Designing a minibinder against a GDSL-like lipase

The target is a GDSL-like lipase/acylhydrolase family protein from Micrococcales, or possibly one domain of it. The site is a beta strand flanked by helices and loops, where a 91-residue minibinder lays its own strand alongside the target's.

Target sequence: MRIAETVGAPRVVLSSIPPLDDAPELATELNSYLEDLAGEQGWEWVDAAAGLRDGERFAPGMASDGVHPTQEGARVIGEAVREAVSG

Starting binder: MELDPEERREIARALQRLILEAVRREMPRYRERDPGGRRVRILVNPVASEDEADAVARELGPSDGDRLIFIPAAELIRELVRERRRRRRSR

This is the structural model for those sequences.
Amino acid sequence: MRIAETVGAPRVVLSSIPPLDDAPELATELNSYLEDLAGEQGWEWVDAAAGLRDGERFAPGMASDGVHPTQEGARVIGEAVREAVSG
Amino acid sequence: MELDPEERREIARALQRLILEAVRREMPRYRERDPGGRRVRILVNPVASEDEADAVARELGPSDGDRLIFIPAAELIRELVRERRRRRRSR
């Protein structure tokens, strides 16, 4: 039996979590741990939530309830992911 | 919400494990390159909502060979916090 031809590992891209306004320090710390995971695994890290934040919380207009991005916030995330993974 | 540093670490490790398991489920044992030479992409997106997941999928558009993993991070985090607090009260 032949080992299948594998040219390289898959490209894995891990995106950040959005803020949690009732636990902003937790969200920040979780993103630090997720970035560490990506580094340990050889994955790419993308801070897709960067455009949603003002400090550690949602910027105005980015979430309606401090947890769920608005339609605009979700679009910002999607655009960030697309830009990060586009060649 | 106030969580001590050990609680935050415990939640962070649990989330890391869930993400790692999800990626490993999507990664077959043997691989071949796409005939066009492009590597398989596994895109892991922690999300708070279906709208967020839909927005990510929409921006990426149709793609050949991509694996999209959506992790319901906000709900998982809240569940882990609730579980931790119940353990504290059971002495």
């Amino acid at each position: 039996m032949r080992i299948a031809e594998t040219v390289g590992a898959p490209r894995v891209v891990l995106s950040s979590i959005p803020p949690l306004d009732d636990a902003p320090e937790l969200a920040t710390e979780l993103n630090s741990y997720l970035e560490d995971l990506a580094g340990e695994q050889g994955w790419e890290w993308v801070d897709a939530a960067a455009g949603l934040r003002d400090g550690e919380r949602f910027a105005p207009g980015m979430a309606s309830d401090g947890v769920h991005p608005t339609q605009e916030g979700a679009r910002v995330i999607g655009e960030a992911v697309r830009e990060a993974v586009s060649g | 919400m106030e969580l001590d540093p050990e609680e935050r670490r415990e939640i962070a490790r649990a989330l890391q494990r869930l993400i790692l398991e999800a990626v490993r489920r999507e990664m077959p044992r043997y691989r071949e390159r796409d005939p066009g030479g492009r590597r398989v992409r596994i895109l892991v997106n922690p999300v708070a909502s279906e709208d967020e997941a839909d927005a990510v999928a929409r921006e990426l558009g149709p793609s050949d060979g991509d694996r999209l993993i959506f992790i319901p991070a906000a709900e998982l985090i809240r569940e882990l916090v609730r579980e931790r607090r119940r353990r504290r009260r059971s002495r």

All structures and binding effects here are computed predictions, not measurements. Each step makes substitutions in the current lead, the best binder so far.

What does A12R do in the binder's first helix?

Prediction: It is expected to help, and it is carried forward. Ala12 touches only target Tyr33. Arginine keeps that contact, reaches target Asp36 and Leu37, and forms a salt bridge with Glu40. A long, positive side chain plausibly suits this acidic patch, although the pose also shifts and the binder's N-terminus loses its contacts.

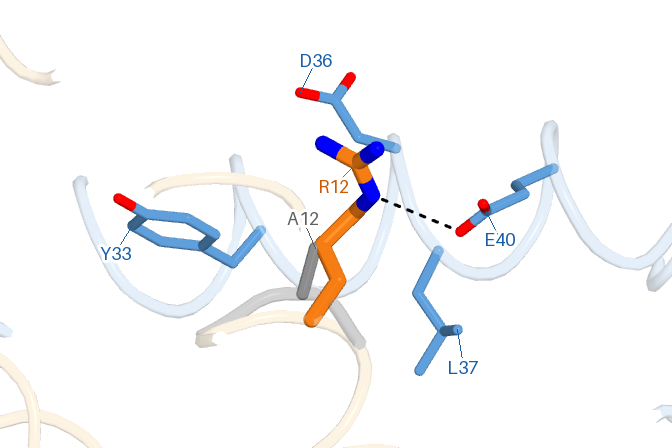
A12R beside target Tyr33, Asp36, Leu37 and Glu40, with the old side chain gray, the new one orange and target residues blue. Only one of the repeated predictions is pictured each time, with dashes for its possible hydrogen bonds; the discussion ignores those that don't recur across predictions.

How do R8I, R31Y and P46T fare together?

Prediction: The combination underperforms in silico and is dropped. Binder position 8 trades target Tyr33 for Leu26, Tyr31 in a binder loop meets target Val7, and Thr46 in the binder strand hydrogen bonds to the target backbone from Ser15 to Ile17. The pose shifts, however, and binder Arg12 loses target Asp36 and Leu37, which may offset those gains.

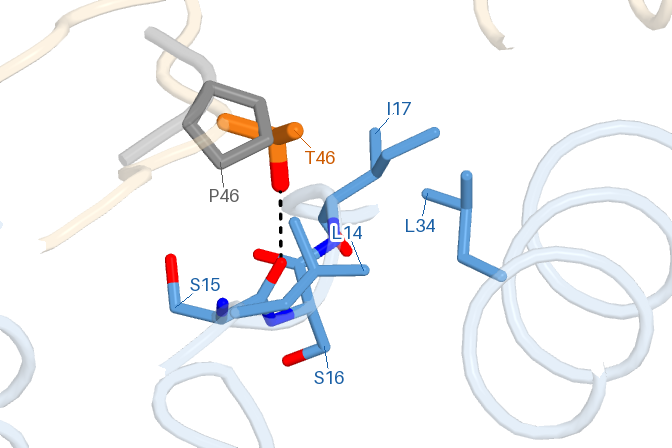
P46T with target Leu14, Ser15, Ser16, Ile17 and Leu34.

What about A22P, V56I and E59A?

Prediction: This design is predicted to bind far worse than the current lead. In the second helix, Ile56 still touches target Ile77, but Ala59 gives up the salt bridge to target Arg82. Binder position 22 has no lasting contact either way, yet proline tends to disrupt helices. Either the proline or the lost bridge could be responsible.

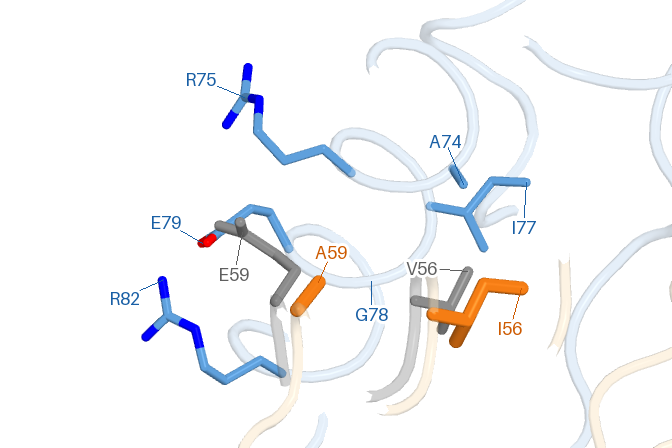
E59A and V56I near target Ile77, Gly78, Glu79 and Arg82.

What is the effect of R31M?

Prediction: Binding is expected to stay about the same, so the current lead stands. Neither arginine nor methionine at this loop position engages the target consistently, which probably explains why removing the charge matters little.

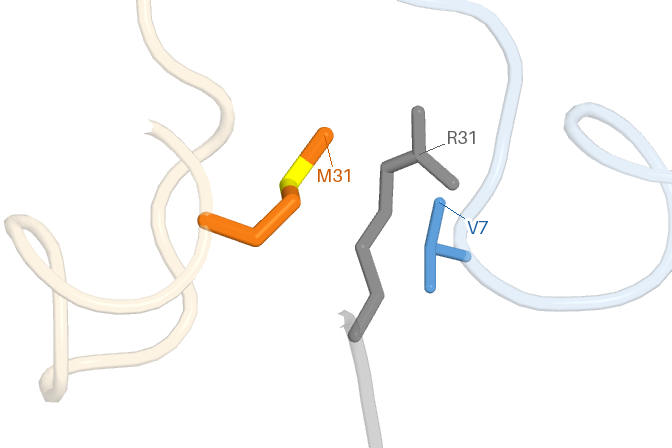
R31M with target Val7.

What happens with R12E, R41I and L60W?

Prediction: Together they are predicted to weaken binding greatly, and none is kept. Binder Glu12 loses the salt bridge to target Glu40 and brings negative charge toward an acidic patch, a likely penalty. In the strand, Ile41 removes a like-charge pairing with target Arg11 but forfeits a hydrogen bond to the backbone of target Val85. Bulky Trp60 in the second helix exchanges target Val81 for Gly78, and the binder repositions. The effects cannot be separated.

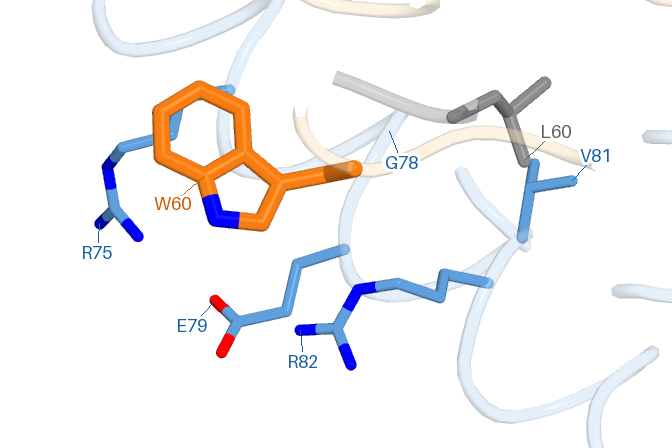
L60W among target Arg75, Gly78, Glu79, Val81 and Arg82.

How does the binder respond to N45I, L60V and L80F?

Prediction: It is expected to be a stronger binder and becomes the current lead. Strand position 45 exchanges a hydrogen bond to target Ser15 for nonpolar contact with target Val81. The smaller binder Val60 also rests against Val81, while trading target Arg82 for Gly78. In the third helix, Phe80 meets the same target residues as leucine: Leu26, Glu29, Leu30 and Tyr33. A closer hydrophobic fit is plausible, but the credit belongs to the group.

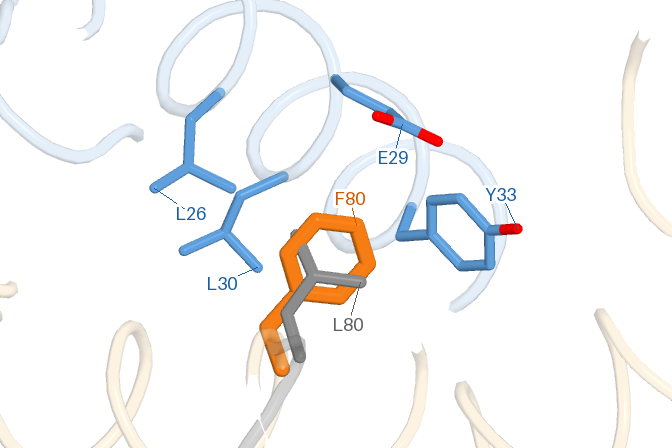
L80F with target Leu26, Glu29, Leu30 and Tyr33.

What does S63R do in a binder loop?

Prediction: It performs about the same in silico and is not adopted. Serine makes no sustained contact, whereas arginine reaches target Val85 and hydrogen bonds to its backbone. The cost of ordering a flexible side chain may cancel the benefit.

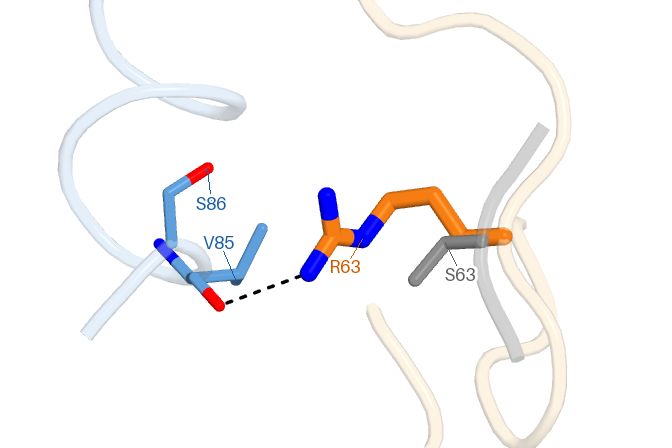
S63R near target Val85 and Ser86.

How does V40M fare, just before the binder's first strand?

Prediction: It is expected neither to help nor to hurt, and valine stays. Both residues form a backbone hydrogen bond with target Arg11, an interaction that does not directly involve the side chain.

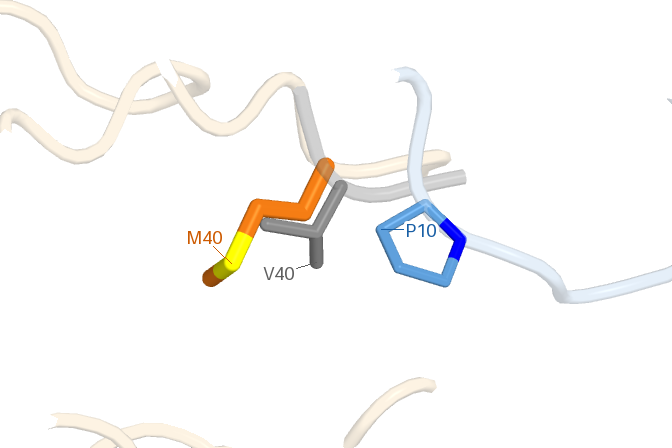
V40M beside target Pro10.

What follows from A48S, in the loop after that strand?

Prediction: Predicted binding is essentially unchanged, so alanine remains. Serine preserves the contact with target His68 and adds a hydrogen bond to the backbone of target Val67. That bond may merely replace one with water.

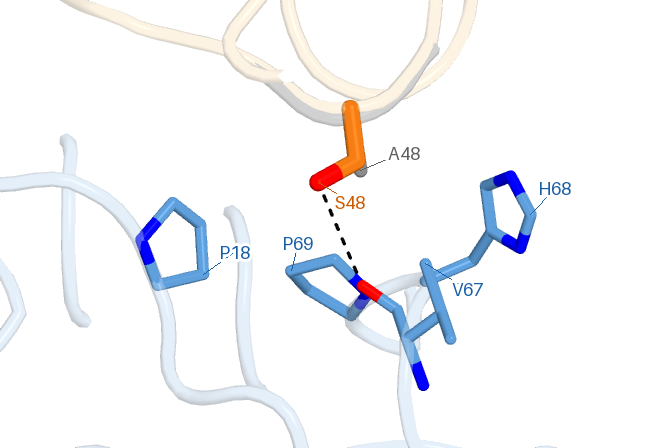
A48S with target Pro18, Val67, His68 and Pro69.

What does V56I do alone?

Prediction: The variant ties with the current lead in silico and is set aside. Isoleucine keeps target Ile77 and also reaches Ala74. This suggests that A22P or E59A caused the earlier large drop, although the surrounding binder has since changed.

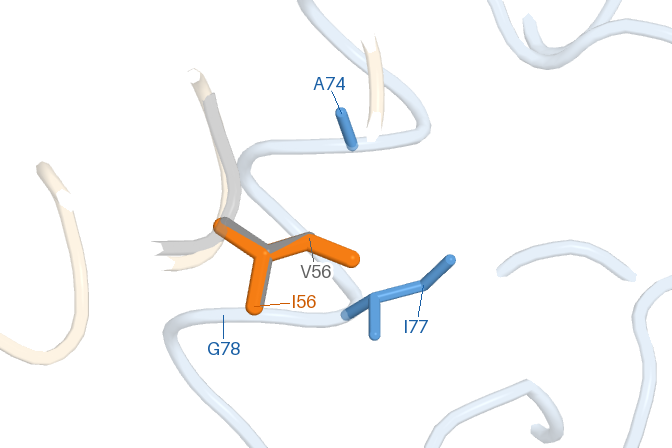
V56I with target Ala74, Ile77 and Gly78.

What comes of combining R12A, V40A and F80L?

Prediction: The set is expected to hurt and is discarded. Binder Ala12 touches target Tyr33 in place of Asp36, Leu37 and Glu40. Binder Ala40 only grazes target Arg11, without the backbone hydrogen bond, while Leu80 retains phenylalanine's neighbours. Losing the arginine's salt bridge fits the earlier steps, but the other substitutions may contribute.

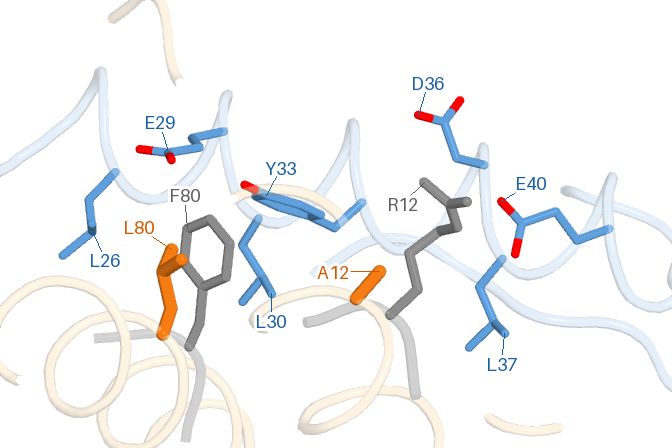
F80L and R12A with target Leu26, Leu30, Tyr33, Asp36, Leu37 and Glu40.

How does R84L affect things from the third helix?

Prediction: The design is predicted to bind about as well, and arginine is retained. Leucine loses the salt bridge to target Glu29 and only brushes that residue and target Leu26. This bridge appears dispensable, perhaps because water screens it.

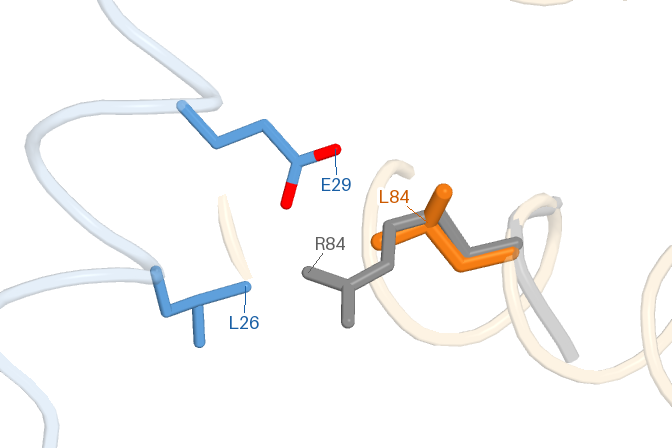
R84L near target Leu26 and Glu29.

What about I42L, within the binder's first strand?

Prediction: No clear change in binding is expected, so the current lead holds. Leucine adds contacts with target Ile3 and Pro10. The backbone hydrogen bonds to target Arg11 and Val13 persist, and they may be this position's main contribution.

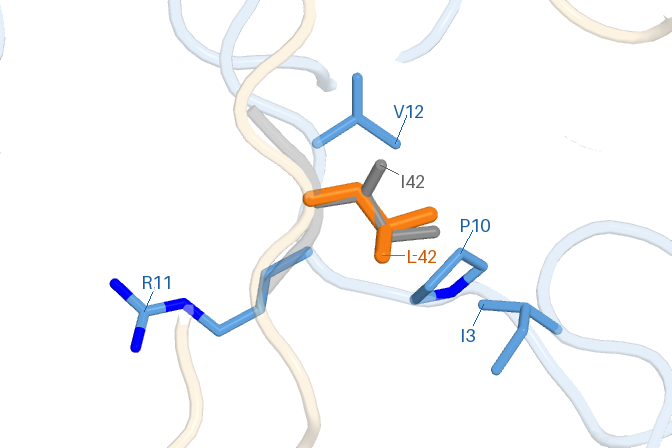
I42L with target Ile3, Pro10, Arg11 and Val12.

And if I42L comes with A48S and D54R?

Prediction: The trio is level with the current lead in silico and is not kept. Binder Leu42 again reaches target Pro10, and binder Ser48 again bonds to the backbone of target Val67. Position 54 in the second helix has no stable target partner with either charge.

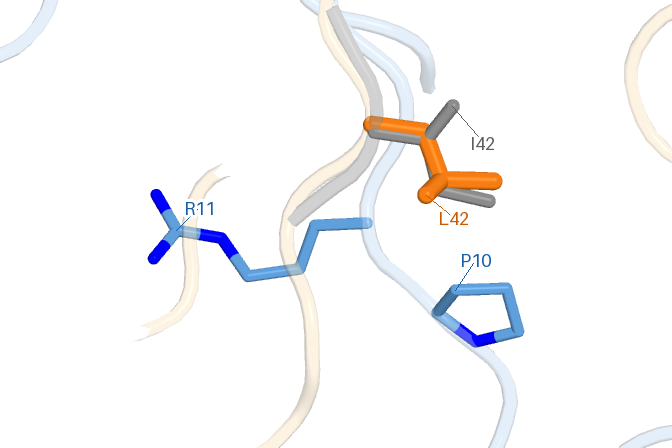
I42L beside target Pro10 and Arg11.

What does D66E do in the binder's second strand?

Prediction: It is expected to be a comparable binder, and aspartate stays. The longer glutamate turns a glancing contact with target Val85 into a fuller one. As with S63R, extra contact there seems to add little.

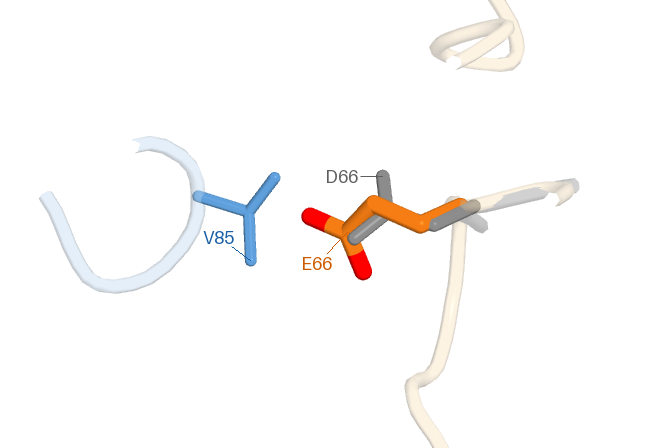
D66E with target Val85.

How does I11V fare in the first helix?

Prediction: It is predicted to leave binding much as it is, and it is not adopted. The smaller valine still lies against target Tyr33. Binder Leu15 loses touch with target Leu34, at no evident cost.

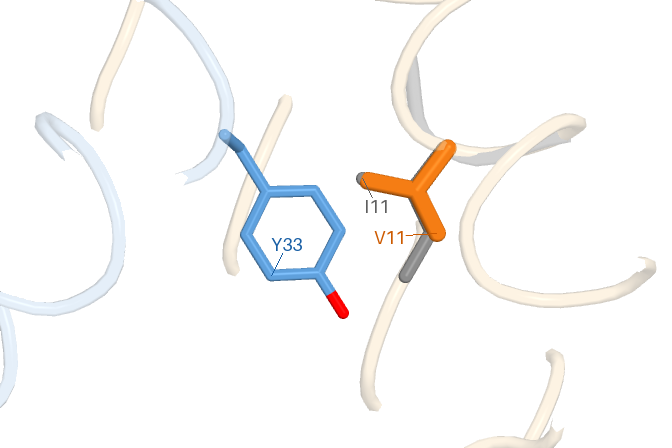
I11V beside target Tyr33.

The best design overall carries A12R, N45I, L60V and L80F. It is predicted to bind far better than the starting binder, with a confidently modelled interface.

Final binder: MELDPEERREIRRALQRLILEAVRREMPRYRERDPGGRRVRILVIPVASEDEADAVAREVGPSDGDRLIFIPAAELIREFVRERRRRRRSR

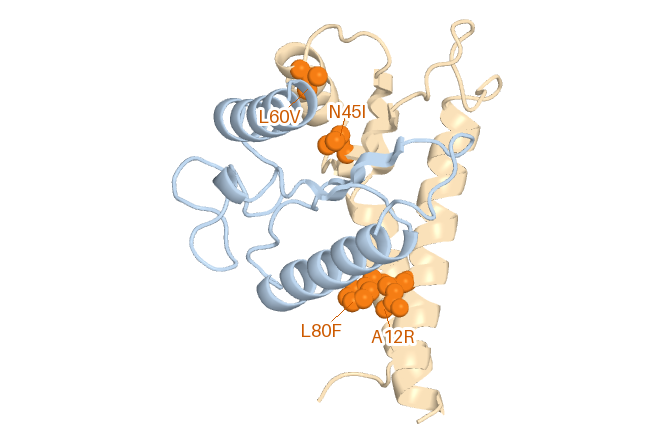
The whole final complex, with the target pale blue, the binder pale orange and side chains that differ from the start as orange spheres.

What does this target want from a binder?

The predictions favor a central strand, with binder positions 40, 42 and 44 pairing through their backbones with target Arg11, Val13 and Ser15. Nonpolar side chains flank it: binder Leu15 meets target Leu30 and Leu34, and binder Ile19 and Leu20 cover target Trp43. The clearest single preference is for arginine at binder position 12, facing target Glu40. Binder Ile45 and Val60 against target Val81, plus aromatic Phe80 near target Leu30 and Tyr33, are favored as a set.

The predictions disfavor combinations that replace binder Arg12 with alanine or glutamate. Proline in the first helix, loss of binder Glu59, tryptophan at position 60 and the set of R8I, R31Y and P46T also deserve caution, though each appears only in a group. Extra contacts from binder positions 42, 48, 56, 63 and 66 are tolerated but bring no clear predicted gain.